Our target was a protein from Chloroflexota containing a NifU N-terminal domain, a family associated with iron-sulfur cluster assembly.

Target sequence: MYSRDVAEHFVNPRNVGTIENADGFGKASGGIRCPEDMAYVWIRVDDDRIVEITHKTLGCPVAIAASSMTCVMAENKTLEEAEGITQVLVIEALGGVPEAKADSIVAVEALRQAIADYRERGGQRSGGEV

Starting nanobody: QVQLVESGGGLVQAGGSLRLSCAASGRTFSIIAMGWFRQAPGKEREFVAAIIVDDGSPYYADSVKGRFTISRDNAKNTVYLQMNSLKPEDTAVYYCAARGSIEFFGITGTNWKYWGQGTQVTVSS

Computed backbone of the complex, before any changes:
């Protein structure tokens, strides 16, 4: 059985969408055993702080719920604070996930890629890719 | 490519029970959740209950928790909504809905791609 928070975030996921002309964009998959899980993350940055974050996620309920929770945790954080969000912290915030589904937490890496994308461009905005 | 057919609606007295059924057909292997929404006259459609296909985890709106039970027949891709202790405010058209794993999520509440035609539930006082 999925936890209460996994189910709730799956049924009503937060921050779903894209950001036109996002400041950073990232994507990640669930690795070898879960290659069909995919998260895309867009960020808008103002004064080194994530002022808007969205995701689109293809995958199982855990993948979708984790993307929702990752975005909630990263919203209004500095880039350094957002980089401190880990898979373990997301799992804890969701009240646990089945061990077999831990590899479905793909949005954490997608977020890190979005922050890296922003920094590599020297803070200039670019369109996200899907 | 998924069709949903509801059944089991009708007229019932307050305090009574009804059981709704929703049969899914077509490309049902892609469905990861099924659920129920309802729309009363003059109101916006609201979430009632959902079940996650892979492990049967249920989720309920607060207004129906404890009175309604969602369940699924794993072999038939059929979802049931057992509605007990019905109240006049439960009167609505009840819609079955389904979500696939390959769809991008849109705005909250509209992220369910497949919808049935609805079945009327009327609870008389």
């Amino acid at each position: 059985m999925y936890s209460r928070d996994v189910a709730e975030h799956f049924v009503n996921p937060r921050n779903v969408g894209t950001i036109e002309n996002a400041d950073g964009f990232g994507k990640a998959s669930g690795g070898i055993r879960c290659p069909e899980d995919m998260a895309y993350v867009w960020i808008r940055v103002d004064d080194d702080r994530i002022v808007e974050i969205t995701h689109k996620t293809l995958g199982c309920p855990v993948a979708i719920a984790a993307s929702s929770m990752t975005c909630v945790m990263a919203e209004n954080k500095t880039l350094e604070e957002a980089e401190g969000i880990t898979q373990v912290l997301v799992i804890e915030a969701l009240g646990g996930v089945p061990e077999a589904k831990a590899d479905s937490i793909v949005a954490v890496e997608a977020l890190r890629q979005a922050i890296a994308d922003y920094r590599e461009r020297g803070g200039q905005r670019s369109g996200g890719e899907v | 490519q998924v069709q949903l057919v509801e059944s089991g609606g009708g007229l019932v007295q307050a305090g009574g029970s009804l059981r709704l059924s929703c049969a899914a057909s077509g490309r049902t292997f892609s469905i990861i959740a099924m659920g129920w929404f309802r729309q009363a006259p003059g109101k916006e459609r609201e979430f009632v209950a959902a079940i996650i296909v892979d492990d049967g985890s249920p989720y309920y709106a607060d207004s129906v928790k404890g009175r309604f039970t969602i369940s699924r027949d794993n072999a038939k891709n059929t979802v049931y909504l057992q509605m007990n202790s019905l109240k006049p405010e439960d009167t609505a058209v009840y819609y079955c809905a389904a979500r696939g794993s390959i769809e991008f999520f849109g705005i909250t509440g509209t992220n369910w791609k497949y919808w049935g035609q609805g079945t009327q539930v009327t609870v008389s006082s």

The site centred on the target's N-terminal stretch and first helix, where Tyr2, Phe10 and Val11 offered a largely hydrophobic surface, and extended to Pro61 and a strand carrying Lys56 and Leu58. Numbering is sequential along each chain, with no antibody scheme, and every mutation was in the binder. All the structures and binding outcomes here were computed predictions, not measurements.

## Step 1: Asp55Met/Arg99Val

We began with two charged residues. Asp55, in CDR2, lay against the target's Tyr2 and hydrogen-bonded to its backbone. Arg99, in CDR3, bonded to the target backbone at Phe10 and Val11. The binder bearing Asp55Met/Arg99Val was predicted to stick far worse than the parent sequence, meaning the best design so far, and was dropped. It had no reliable placement. Neither new side chain could make those hydrogen bonds, though either loss might have been responsible.

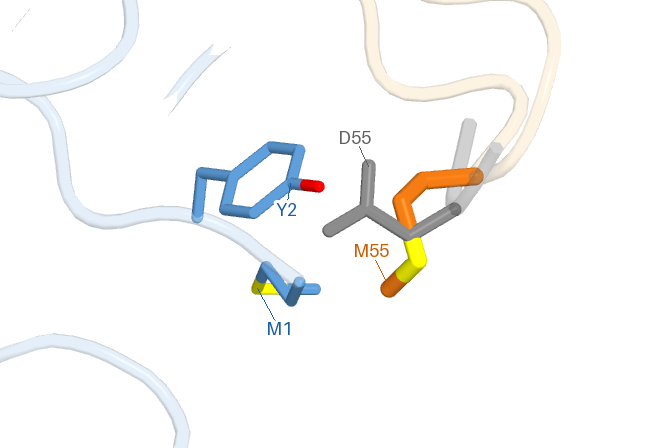
Asp55Met near the target's Met1 and Tyr2, with the old side chain gray, the new one orange and target residues blue. Dashes in these pictures mark polar contacts in a single prediction; the discussion ignores those that don't recur across predictions.

## Step 2: Asp55Gly/Tyr59Phe

Asp55 changed again, now with Tyr59, which rested on Arg4, Glu8 and Val11 of the target helix. As a result of Asp55Gly/Tyr59Phe, predicted affinity decreased, and the parent sequence stayed. The binding geometry was uncertain, so the cost could have come from the missing carboxylate, the missing hydroxyl or both.

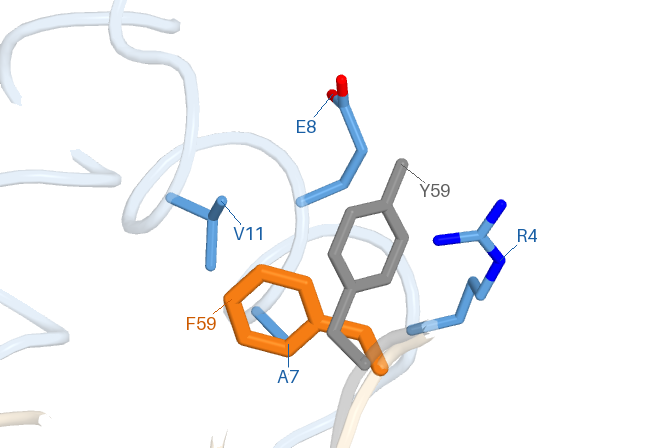
Tyr59Phe laid onto the earlier pose, with the target's Arg4, Ala7, Glu8 and Val11.

## Step 3: Ile32Gln

Over in CDR1, Ile32 leaned on the target's Phe10. Set against the parent sequence, Ile32Gln was computed to bind better and was carried forward. Glutamine still touched Phe10 and added a hydrogen bond to the target backbone at Gly59, while binder Asp54 gained contact with target Pro61. The amide probably helped by reaching a polar partner without giving up the ring.

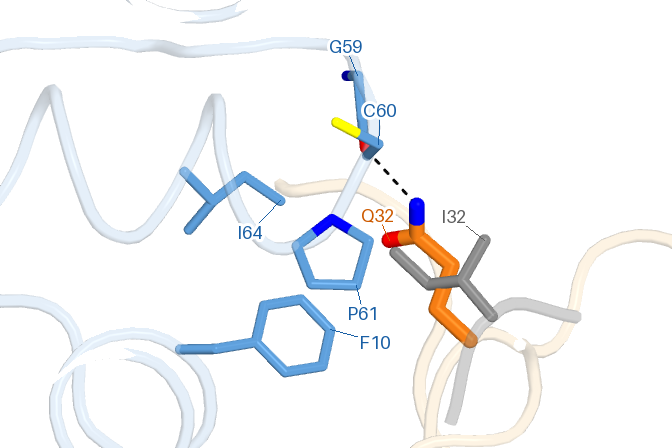
Ile32Gln among the target's Phe10, Gly59, Cys60, Pro61 and Ile64.

## Step 4: Ala33Leu/Thr108Arg

Next door, Ala33 also touched the target's Phe10, whereas Thr108 in CDR3 had no lasting contact. Applied to the parent sequence, Ala33Leu/Thr108Arg was predicted to favor binding, and both mutations were kept. Leu33 spanned the target's Phe10 and Val11, Arg108 found no regular partner, and binder Thr110 replaced Asn111 against target Pro13. Fuller hydrophobic packing by leucine was a plausible reason, but neither mutation was tested alone.

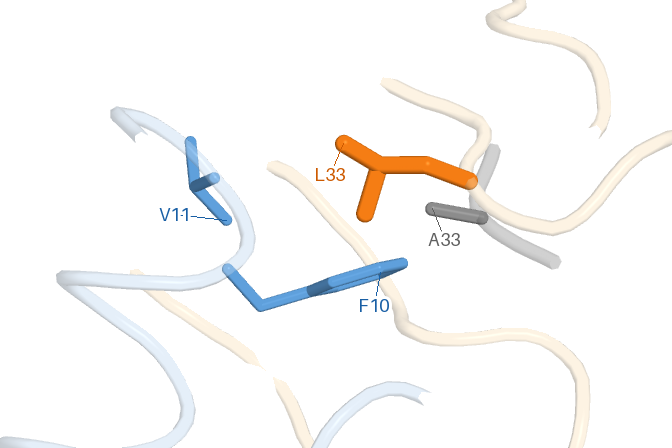
Ala33Leu beside the target's Phe10 and Val11.

## Step 5: Ile52Asp

Ile52, in CDR2, sat among the target's Tyr2, Ala7, Phe10 and Pro61. Here's what Ile52Asp did to this binder: it lowered predicted affinity sharply, and was discarded. No convincing complex emerged. Burying a carboxylate among nonpolar groups means stripping away its water for little return, which likely explained the loss.

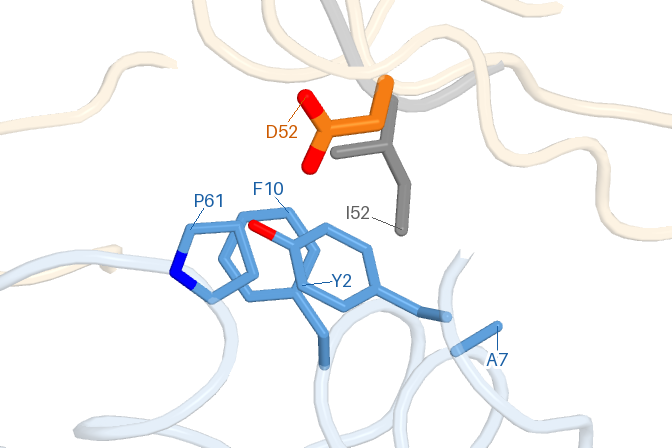
Ile52Asp laid onto the earlier pose, amid the target's Tyr2, Ala7, Phe10 and Pro61.

## Step 6: Glu103Lys

Glu103, in CDR3, only grazed the target's Leu58. The binder bearing Glu103Lys was expected to stick far worse than the parent sequence and was set aside. It could not be placed with confidence, and so faint an original contact did not explain that. Reversing the charge may have disturbed the loop or its electrostatic surroundings.

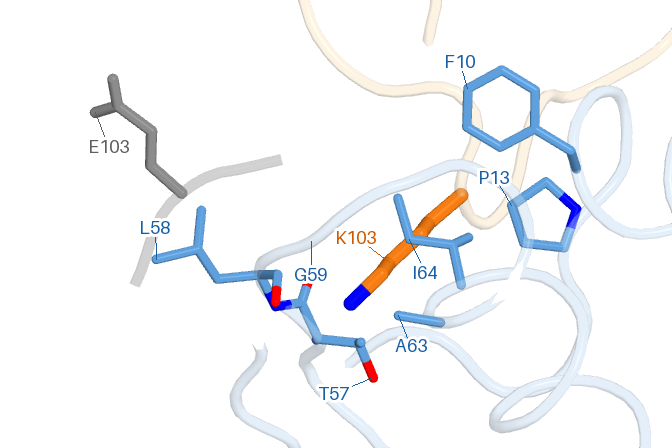
Glu103Lys laid onto the earlier pose, with target residues including Thr57, Leu58 and Gly59.

## Step 7: Asp54Lys

Back in CDR2, Asp54 hydrogen-bonded to the target's Tyr2 and nestled against both it and Pro61. As a result of Asp54Lys, modelled affinity fell steeply, so the aspartate stayed. The variant had no dependable binding mode. Lysine is longer, positive and unable to accept a hydrogen bond, so it probably suited this spot poorly, particularly with the target's Lys101 nearby.

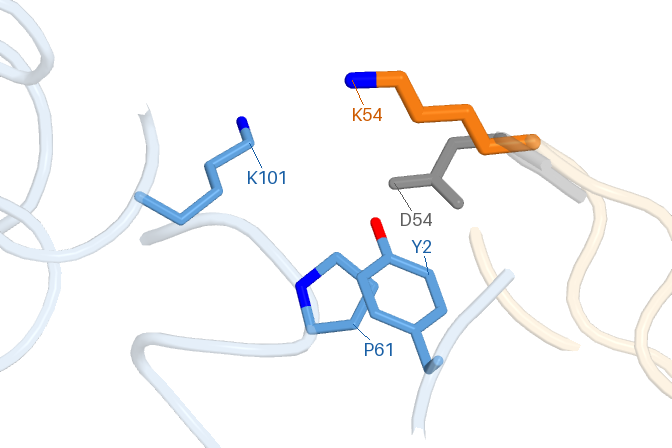
Asp54Lys with the target's Tyr2, Pro61 and Lys101.

## Step 8: Ser57Pro

Ser57, in the same loop, touched the target's Tyr2 and bonded to its backbone. Compared with the parent sequence, Ser57Pro came out far worse in predicted binding and was rejected. Proline contacted the target's Tyr2 and Ala7, but the hydrogen bond vanished, as did the one from binder Asp55. Rigid and unable to donate a hydrogen bond, proline probably unsettled CDR2, and new CDR3 contacts did not compensate.

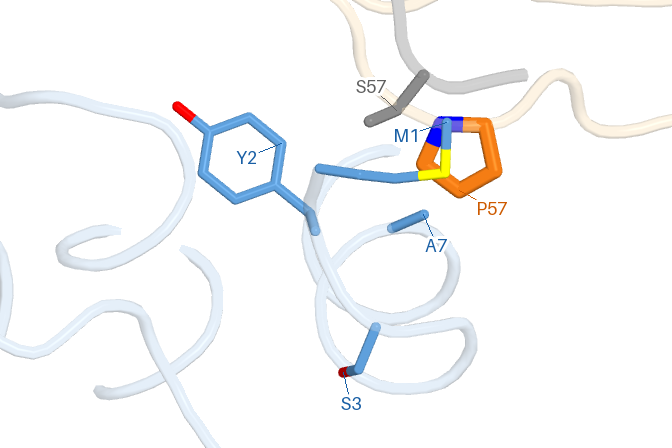
Ser57Pro near the target's Met1, Tyr2, Ser3 and Ala7.

## Step 9: Arg99Met/Glu103Trp

Recall that Arg99 held the target backbone at Phe10 and Val11, while Glu103 just brushed target Leu58. Applied to the parent sequence, Arg99Met/Glu103Trp strongly disfavored computed binding, and neither mutation survived. The pose was unresolved. Losing arginine's hydrogen bonds was one possible cause, but position 103 had already proved sensitive by itself.

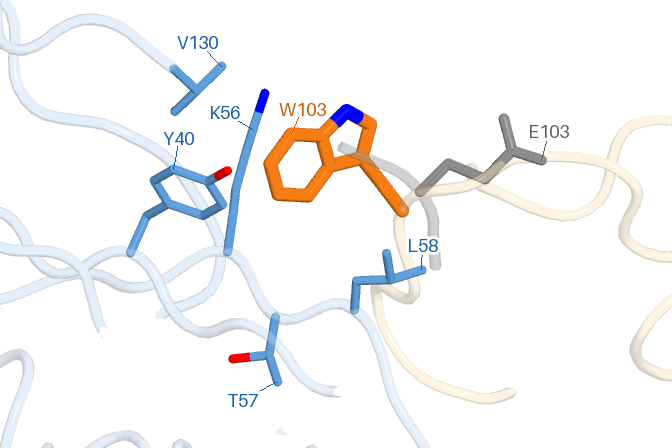
Glu103Trp with target residues including Tyr40, Lys56, Thr57 and Leu58.

## Step 10: Phe105Tyr

Phe105, in CDR3, made only glancing contact with the target's Tyr40. What did Phe105Tyr do? It left predicted affinity about the same, and the parent sequence was retained. Tyrosine had no persistent contact, suggesting that its hydroxyl found nothing useful to bind. Nearby, binder Ile102 replaced Thr110 against target Pro13, and binder Phe104 let go of target Tyr40.

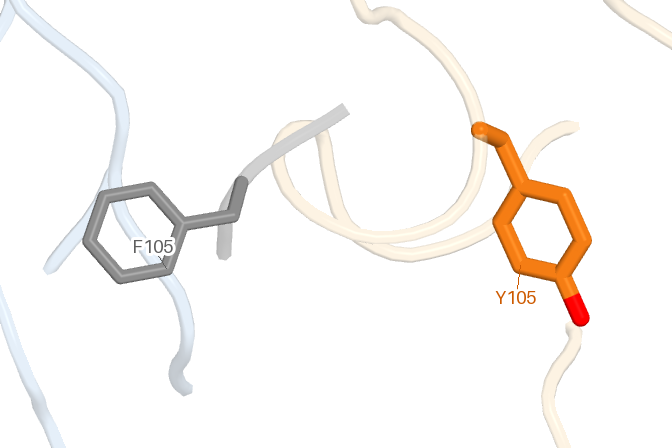
Phe105Tyr, with the old binder laid onto the new pose.

## Step 11: Gln32Phe

Gln32 lay against the target's Phe10 and bonded to its backbone at Gly59. The binder bearing Gln32Phe was predicted to stick far worse than the parent sequence, so glutamine remained. There was no trustworthy pose to inspect. Like the original isoleucine, phenylalanine could not supply that hydrogen bond, and its ring may also have crowded the site.

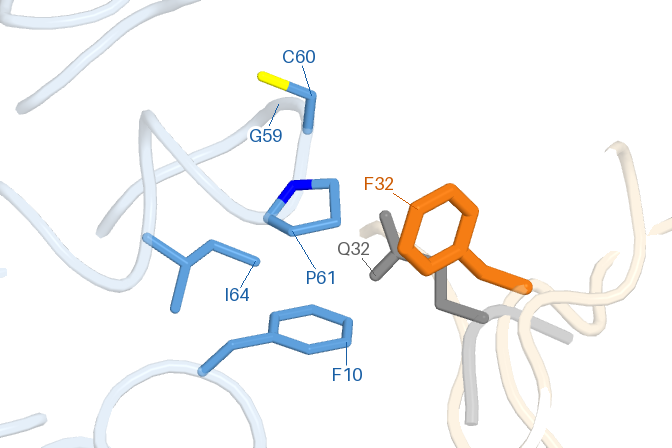
Gln32Phe among the target's Phe10, Gly59, Cys60, Pro61 and Ile64.

## Step 12: Phe104Ile

By this point Phe104, in CDR3, rested on the target's Met38 and Tyr40. As a result of Phe104Ile, predicted affinity increased, giving us a new parent sequence. Ile104 took over from binder Ile102 against target Ile64, and binder Phe105 settled along the target's Lys56, Thr57 and Leu58. The smaller, branched side chain apparently let the loop repack, bringing the neighbouring ring onto the strand.

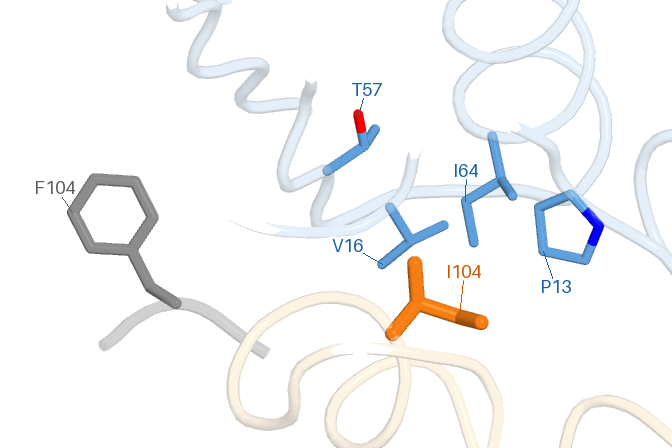
Phe104Ile, with the old binder laid onto the new pose, near the target's Pro13, Val16, Thr57 and Ile64.

## Step 13: Gly56Ala

Gly56, in CDR2, scarcely reached the target's Met1. Measured against the parent sequence in the predictions, Gly56Ala bound worse and was left behind. Alanine's contact was just as faint, so the interface gave no explanation. Perhaps this turn needed backbone angles that glycine adopts most easily.

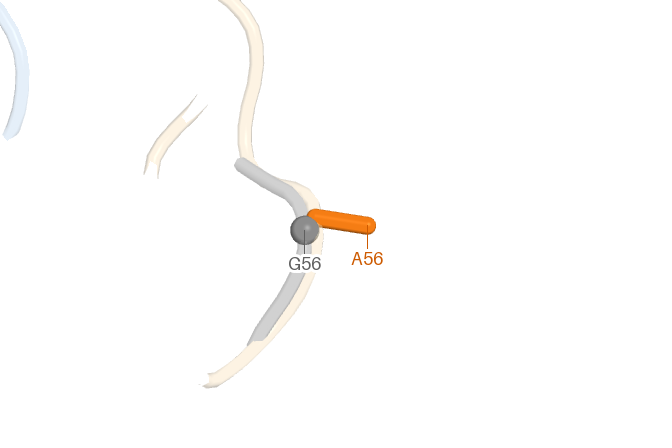
A close-up of Gly56Ala in the binder.

## Step 14: Gly109Ile

Another glycine, Gly109 in CDR3, lightly touched the target's Val16. Applied to the parent sequence, Gly109Ile was modelled to disfavor binding heavily and was dropped. Isoleucine gained no stable contact, and binder Thr110 lost its hold on target Pro13. A bulky, branched residue may have distorted the loop.

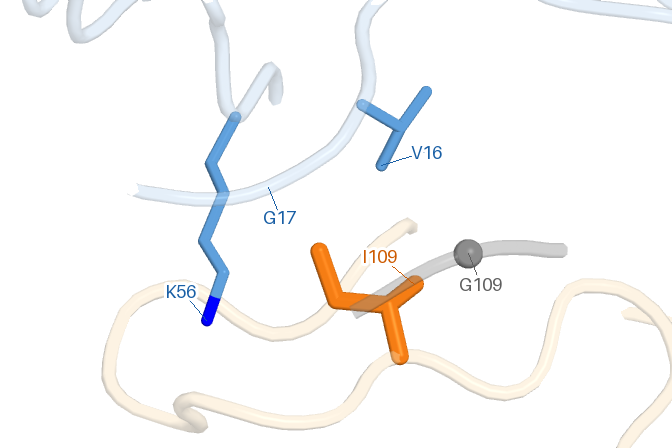
Gly109Ile near the target's Val16, Gly17 and Lys56.

## Step 15: Gly56Phe

Gly56, still at the fringe of the target's Met1, next became aromatic. Here's what Gly56Phe did: it lowered expected affinity, and glycine stayed. Even this large ring hardly touched Met1. Since small and large replacements both lost ground, a backbone preference seemed likelier than simple crowding.

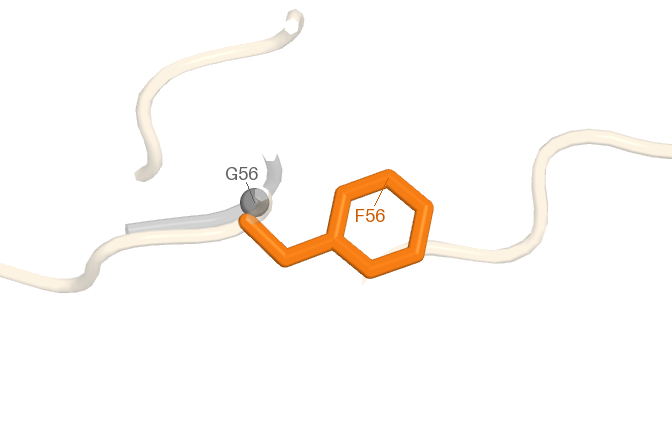
A close-up of Gly56Phe in the binder.

## Step 16: Asp54Gly/Asp55Glu

Both CDR2 aspartates hydrogen-bonded to the target's Tyr2, and Asp54 also met target Pro61. The binder bearing Asp54Gly/Asp55Glu was computed to stick far worse than the parent sequence and was not kept. Gly54 made no lasting contact, while Glu55 still touched Tyr2 but bonded to the target backbone at Met1 instead. CDR3 contacts shifted too. Dismantling the bonds around Tyr2 probably mattered, though the two mutations' effects could not be separated.

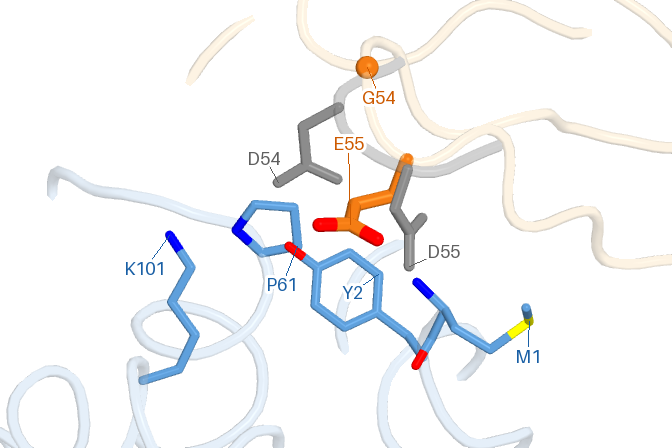
Asp54Gly/Asp55Glu with the target's Met1, Tyr2, Pro61 and Lys101.

## The resulting design

The best design carried Ile32Gln/Ala33Leu/Phe104Ile/Thr108Arg. It was predicted to bind far better than the starting nanobody, with a confidently modelled interface.

Final sequence: QVQLVESGGGLVQAGGSLRLSCAASGRTFSIQLMGWFRQAPGKEREFVAAIIVDDGSPYYADSVKGRFTISRDNAKNTVYLQMNSLKPEDTAVYYCAARGSIEIFGIRGTNWKYWGQGTQVTVSS

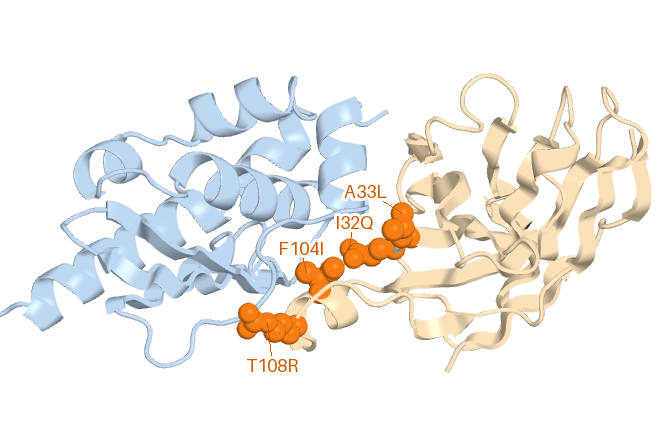
The whole final complex, with the target pale blue, the binder pale orange and side chains that differ from the start as orange spheres.

So what did this target want? The predictions favored hydrophobic cover for its Phe10 and Val11 region, supplied by the binder's Leu33, Phe47, Ile52 and Tyr59. Around that core they favored hydrogen-bonding side chains: Asp54, Asp55 and Ser57 for the target's Tyr2, Gln32 for its Gly59 backbone, and Arg99 for its Phe10 and Val11 backbone. Binder positions 33, 55, 59 and 99 were only changed in pairs, and 47 never, so their individual needs were less certain. In CDR3, the favored arrangement put aliphatic Ile104 on the target's Ile64 and aromatic Phe105 along its Lys56 to Leu58 strand.

As for what to avoid in the binder, the predictions argued against a carboxylate at 52, charge reversal at 54 or 103, an aromatic ring at 32 and proline at 57. They also favored leaving Gly56 and Gly109 alone, however little those residues touched the target.